# Side-chain fit in a minibinder against methylated-DNA–protein-cysteine methyltransferase

A surface rich in glycine poses an awkward chemical problem, because much of what it offers a partner is bare backbone. The site considered here, on a bacterial methylated-DNA–protein-cysteine methyltransferase, mixes such stretches with hydrocarbon side chains, polar loops and positively charged residues. A 71-residue minibinder has to accommodate all of them at once.

The target sequence is: MEIIHQKTIDTPLGEMIACAVNGGICLLEFTDRKNIEKQLKSLSKVLNAEIVEKEHALFSQLEKELREYFEGKRKQFDIPLFTTGTEFQEKVWRLLREIPMGEIRTYKQQSEFLGNPKAIRAVGTANGINKIAILIPCHRVIGSNGALIGYAGGIWRKQKLLELEKAILF

The starting binder sequence is: SQFWENIYTGDYDEADLKQAKRMRKGAEIALKFLQKNPEVGDPELVKRMIKYLAELVDDFDFMIIFIKENL

All structures and binding outcomes described here are computed predictions, and none comes from an experiment.

In the starting complex, the binder's third helix supplies most of the contacts. Its Phe62, Ile65, Phe66 and Glu69 lie along the target helix spanning Ile120 to Ile129, while its Glu55 and Asp59 meet the loop around target Ser144. From the binder's first helix, Tyr8 reaches target Ile155 and Trp156. Each trial makes one swap in the running best, initially the starting binder, and the swap is carried forward only if predicted binding improves.

## The middle of the third helix

Bearing the Ile65Asp swap, the binder is predicted to bind less strongly than the starting design. Binder Ile65 rests against target Arg121, Gly124 and Thr125, whereas the aspartate variant cannot be placed on the target with confidence. Although a nearby arginine might seem to invite an acid, the likely cost is the loss of a well-fitted hydrocarbon, compounded by the difficulty of stripping water from a carboxylate.

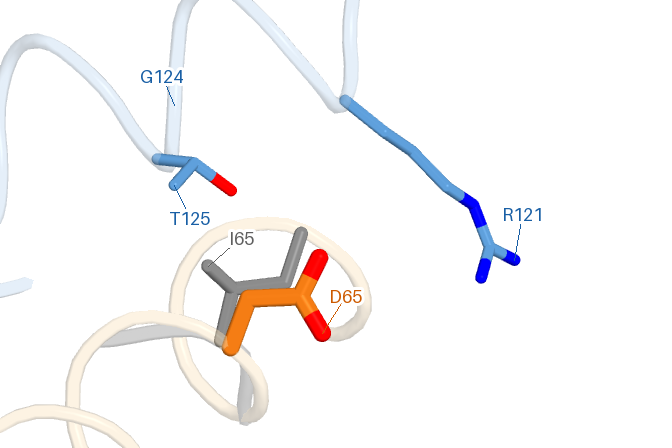
Ile65Asp is laid onto the earlier design's pose, with the old side chain in gray, the new one in orange, and target Arg121, Gly124 and Thr125 in blue. Each close-up shows one of several predicted models, with close polar atoms joined by dashes; a bond that most other predictions lack is treated as absent in the text.

By the model's reckoning, the Phe66Tyr variant is a weaker binder than the running best. The binder's phenylalanine lies against target Gly128, Gly150, Tyr151 and Ala152; with tyrosine, no reliable arrangement of the complex emerges. A ring lying so near the target backbone may leave neither room nor a hydrogen-bonding partner for an added hydroxyl.

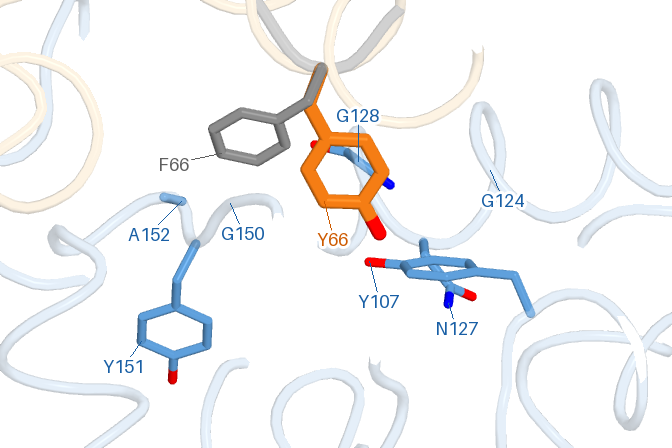
Phe66Tyr is superimposed on the earlier design's pose among target residues including Gly128, Gly150, Tyr151 and Ala152.

## Along the third helix, from the Ser144 loop to target Ile129

If Glu55Asn goes ahead, the running best is expected to be outperformed by a wide margin. Binder Glu55 leans on target Ser144. Asparagine keeps that contact and also packs against target Asn145, forming a hydrogen bond with it. Elsewhere, the backbone of binder Tyr52 bonds to the same Asn145, and binder Asn70 bonds to the backbone of target Gly128, although binder Phe66 loses its contact with that glycine. A short, neutral amide, able both to donate and to accept hydrogen bonds, plausibly suits this polar loop better than a longer acid. Asn55 is carried forward.

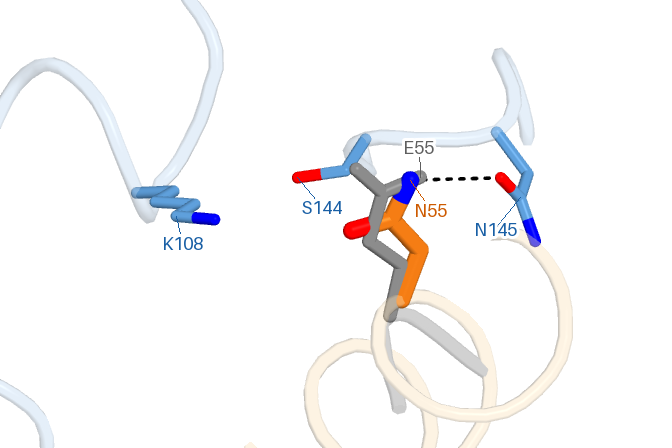
Glu55Asn is shown beside target Lys108, Ser144 and Asn145.

Predicted affinity after Glu69Gln stands about level with that of the running best. Binder Glu69, which now touches target Thr125 and Ile129, gives way to a glutamine that packs against target Thr125 and Gly128 and hydrogen-bonds to the threonine's backbone. Meanwhile, binder Ile65 parts from target Gly124, and binder Asn70 loses its bond to target Gly128. Gains and losses appear to cancel, suggesting that the charge is dispensable. Glu69 stays.

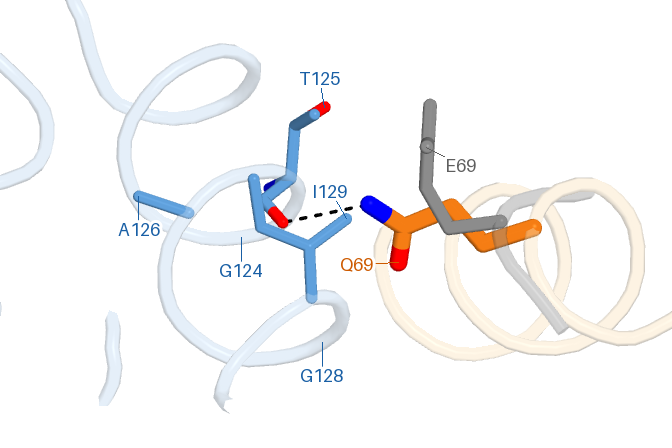
Glu69Gln is shown with target residues including Thr125, Gly128 and Ile129.

The binder bearing Ile65Trp is predicted to engage the target far less tightly than the running best does. The indole keeps contact with target Thr125 but exchanges target Arg121 and Gly124 for Gly128 and Ile129, and binder Glu69 loses its hold on that isoleucine. Tryptophan seems too large for the original seat, settling farther along the target helix at a neighbour's expense.

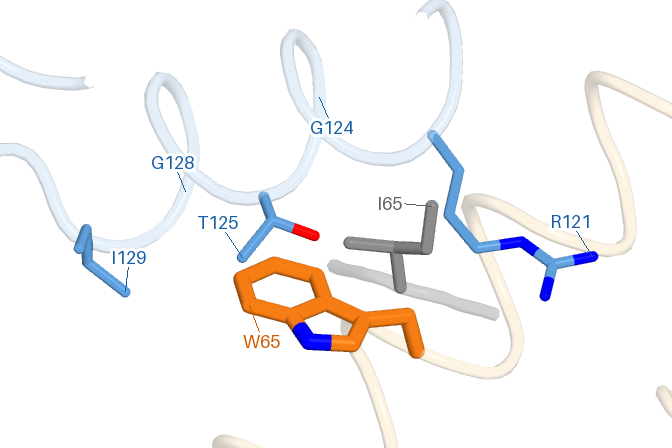
Ile65Trp appears against target Arg121, Gly124, Thr125, Gly128 and Ile129.

With the Glu69Pro swap, the modelled binder binds less strongly. Where glutamate meets target Thr125 and Ile129, proline only grazes Ile129, and renewed contact between binder Phe66 and target Gly128 does not compensate. Since glutamine is tolerated here, the probable causes are proline's short reach and its lack of the backbone hydrogen that sustains a helix.

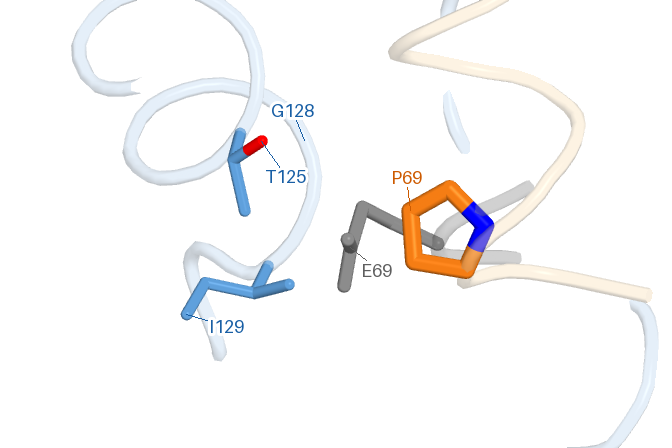
Glu69Pro is drawn with target Thr125, Gly128 and Ile129.

The model reckons the Ile65Phe variant a weaker binder than the running best. Of the isoleucine's partners, target Arg121, Gly124 and Thr125, the ring retains only the glycine. Together with the tryptophan result, this suggests that hydrophobicity is insufficient without the appropriate shape.

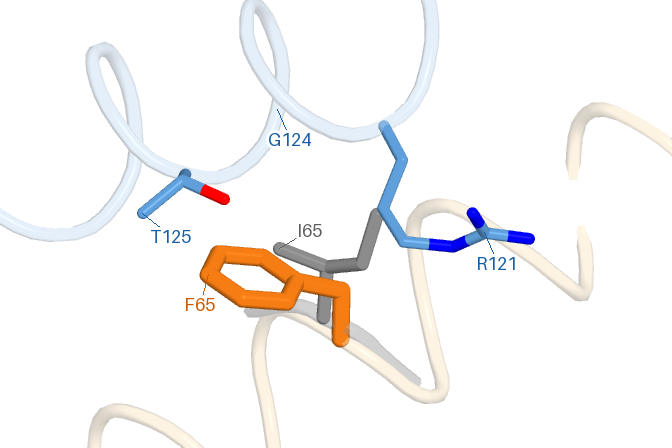
Ile65Phe is shown beside target Arg121, Gly124 and Thr125.

## The loop after the first helix

If Gly10Glu is made, the running best is predicted to be roughly matched. Binder Gly10 only brushes target Lys34 and Gly154, whereas glutamate lies against target Arg33, Lys34, Ala152 and Gly153 and hydrogen-bonds to the backbones of Lys34 and Gly153. Binder Tyr8 gains a bond to target Gln159 but loses its backbone bond to target Trp156, while binder Ile7 and Phe66 part from target Ile155 and Ala152, respectively. The new contacts apparently come at the price of existing ones, and Gly10 is retained.

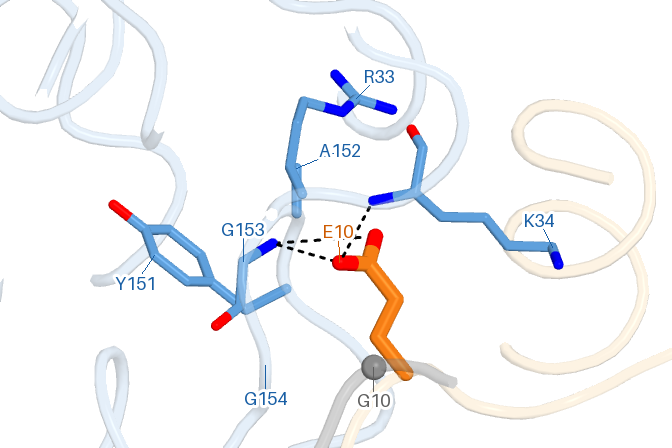
Gly10Glu appears among target residues including Arg33, Lys34, Ala152 and Gly153.

## The patch around target Tyr107 and Ile149

Computed affinity after Phe62Pro stands far below that of the running best. Binder Phe62 covers target Tyr107, Ile120 and Gly124, but the proline variant has no dependable bound position. Proline probably does double damage, removing a broad nonpolar contact and distorting the helix that carries most of the interface.

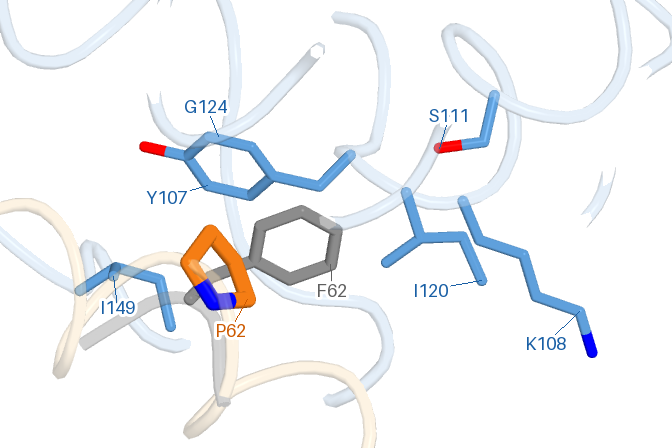
Phe62Pro is laid onto the earlier design's pose near target Tyr107, Ile120, Gly124 and Ile149.

The binder bearing Phe62Ile is predicted to engage the target more tightly than the running best does. Isoleucine keeps target Tyr107 and Ile120 and trades target Gly124 for Ile149. Binder Asp58 and Asp61 now pack against target Ile120 and Arg121, respectively, and binder Tyr8 hydrogen-bonds to target Gln159. In return, binder Ile7 leaves target Ile155, and binder Asp59 loses both its contact with target Gly143 and its bond to the backbone of target Ser144. A compact, branched hydrocarbon may fit this nonpolar patch better and let the helix settle differently. Ile62 joins Asn55 in the running best.

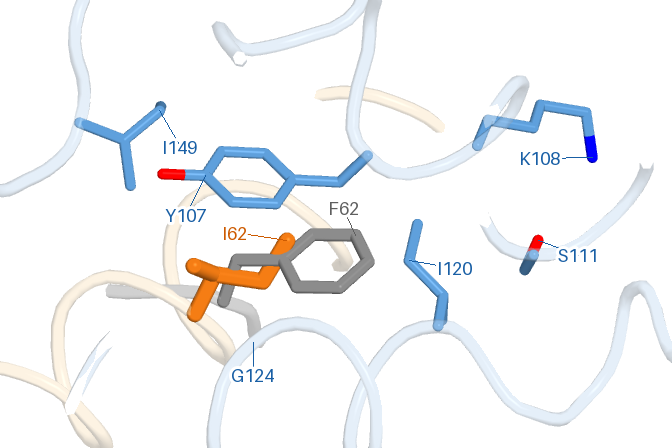
Phe62Ile is shown with target residues including Tyr107, Ile120, Gly124 and Ile149.

Bearing Met63Phe, the binder is expected to bind less strongly. Met63, in the binder's third helix, scarcely reaches target Ile149, and phenylalanine makes fuller contact with it. However, binder Tyr8 loses its packing against target Ile155 and its bond to target Gln159. The rigid ring may improve local contact while disturbing the seating of the first helix.

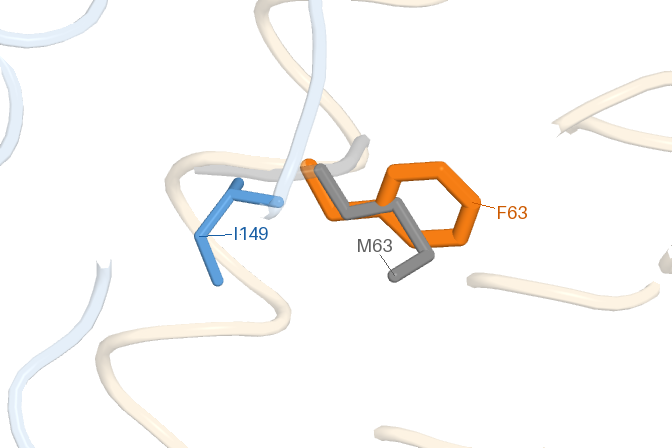
Met63Phe is drawn beside target Ile149.

## The first helix

By the model's estimate, the Tyr8Lys variant is about as good a binder as the running best. Lysine gives up tyrosine's packing against target Ile155 and its bond to target Gln159, yet still touches target Trp156 and preserves the backbone-to-backbone hydrogen bonds with Ile155 and Trp156. This position therefore seems to contribute mainly through its backbone. Tyr8 remains.

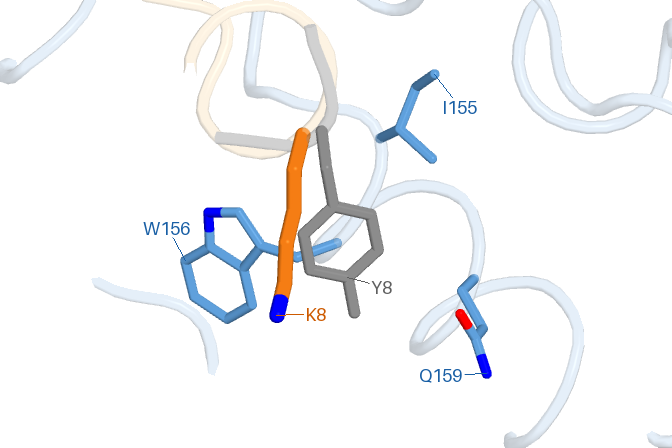
Tyr8Lys appears with target Ile155, Trp156 and Gln159.

## The target helix at Arg121 and Thr125

If Ile65Thr goes ahead, the running best is predicted to remain the better binder. Binder Ile65 now rests on target Arg121 and Thr125, while threonine only skims these and target Gly124. Threonine preserves the branching next to the backbone, so the loss probably reflects its smaller, more polar surface.

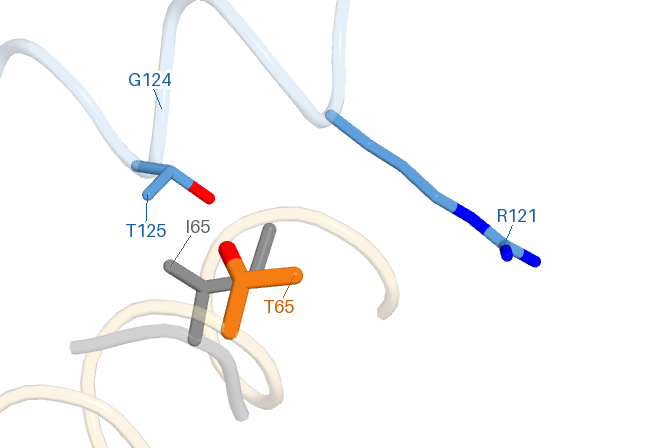
Ile65Thr is shown against target Arg121, Gly124 and Thr125.

Modelled affinity after Ile65Met stands below that of the running best. Methionine loses target Arg121 and makes only glancing contact with target Thr125. It is nonpolar and close to isoleucine in volume, but its flexible, unbranched chain presumably fails to hold that volume where the target can use it.

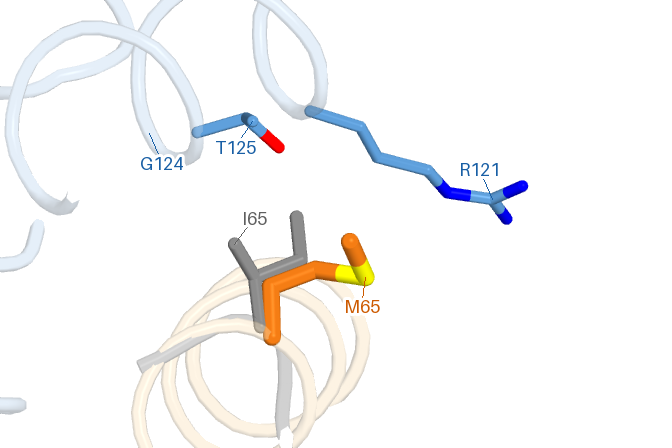
Ile65Met is drawn with target Arg121, Gly124 and Thr125.

## The rim of the interface and the second helix

The binder bearing Asp13Thr is computed to engage the target about as tightly as the running best does. Either residue in this binder loop hardly meets target Lys34, so the acid probably contributes little. Binder Ile7 and Asp59 recover the contacts lost with Phe62Ile, while binder Tyr8 loses its packing against target Ile155 and its bond to target Gln159. The swap is not kept.

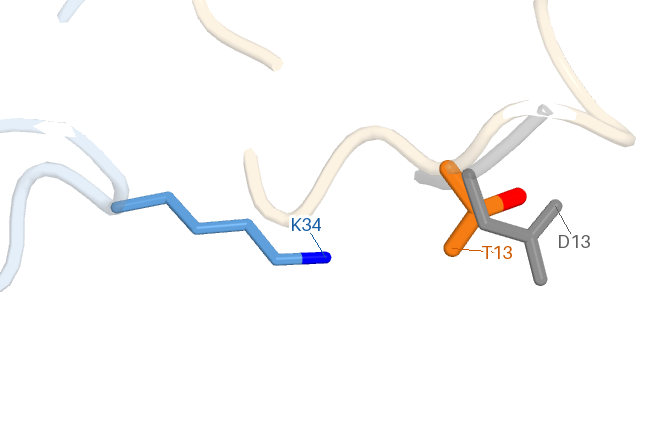
Asp13Thr is shown near target Lys34.

Carrying Ala27Val, the binder has essentially unchanged predicted binding strength. Neither alanine nor valine at this position in the second helix makes lasting contact with the target, and the fold appears to absorb the extra bulk. Ala27 stays.

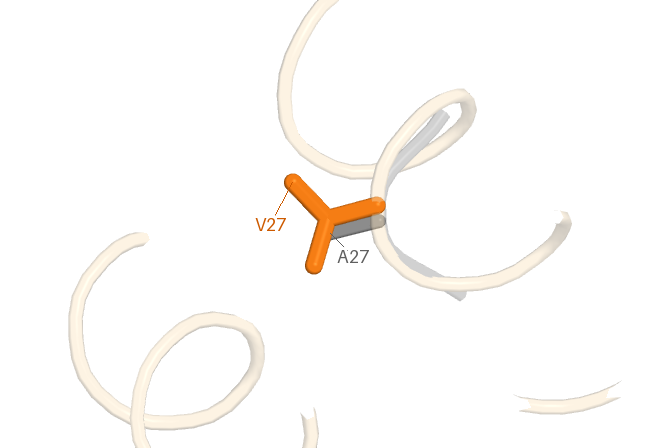
Ala27Val is shown with no target residue near enough to be drawn.

The model rates the Tyr52Phe variant about equal to the running best. Both residues, in the binder's third helix, pack against target Asn145 and hydrogen-bond to it through their backbone. Neither interaction requires the hydroxyl, which likely explains the tolerance. Tyr52 is retained.

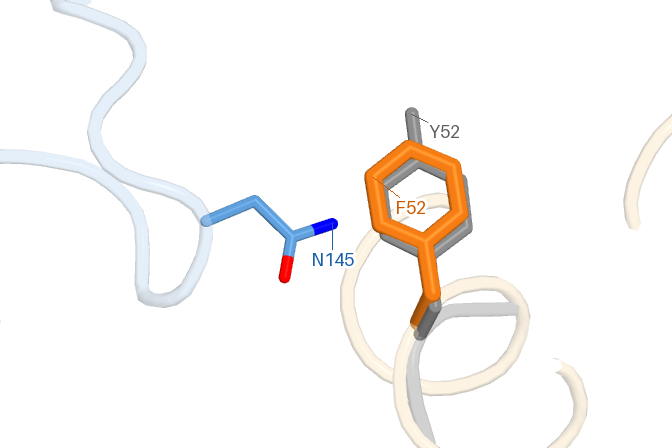
Tyr52Phe appears beside target Asn145.

If Asn70Asp goes ahead, the running best is expected to be approximately matched. At the end of the third helix, binder Asn70 hydrogen-bonds to target Arg33 and touches target Ala152. Aspartate instead forms a salt bridge with Arg33 and bonds through its backbone to target Asn35. The charge pair may merely repay the lost packing and the cost of shedding water, and Asn70 stays.

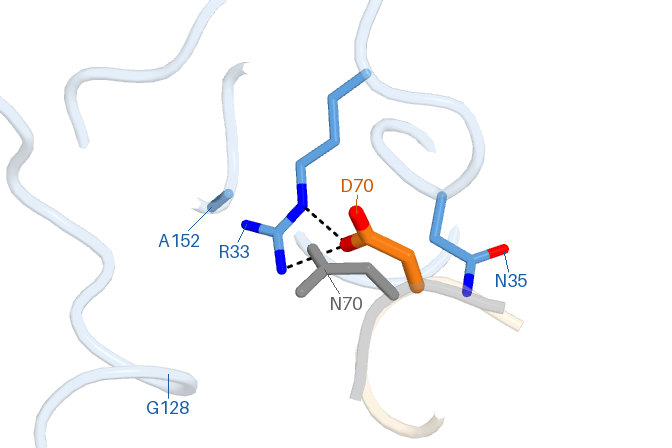
Asn70Asp is drawn with target Arg33, Asn35, Gly128 and Ala152.

## The interface as a whole

The best design of the series carries Glu55Asn and Phe62Ile. It is predicted to bind far better than the starting binder, and its interface is modelled with confidence.

Its sequence is: SQFWENIYTGDYDEADLKQAKRMRKGAEIALKFLQKNPEVGDPELVKRMIKYLANLVDDFDIMIIFIKENL

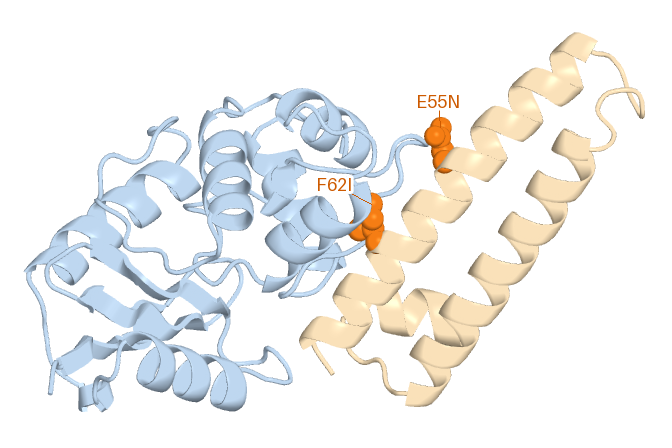
The whole final complex shows the target in pale blue and the binder in pale orange, with the side chains from Glu55Asn and Phe62Ile as orange spheres.

The predictions favor a binder whose third helix presents closely fitted nonpolar side chains with polar residues beside them. At binder position 55, they prefer a short amide that can hydrogen-bond to target Asn145. At position 62, isoleucine suits the patch of target Tyr107, Ile120 and Ile149 better than phenylalanine. Position 65 also calls for isoleucine, which outranks the acidic, small polar, flexible and aromatic alternatives tried, and position 66 prefers phenylalanine to tyrosine against the glycine-rich surface.

Around this core, the final model has salt bridges from binder Asp58 and Asp61 to target Arg121, though no trial tests them directly, and backbone hydrogen bonds from binder Tyr8 and Tyr52. Binder positions 8, 10, 13, 27, 52 and 70 tolerate the swaps tried without clear gain, as position 69 tolerates glutamine, so an added contact need not mean stronger predicted binding. The predictions weigh against proline in the third helix, aromatic bulk at positions 63 and 65, and polar groups at positions 65 and 66.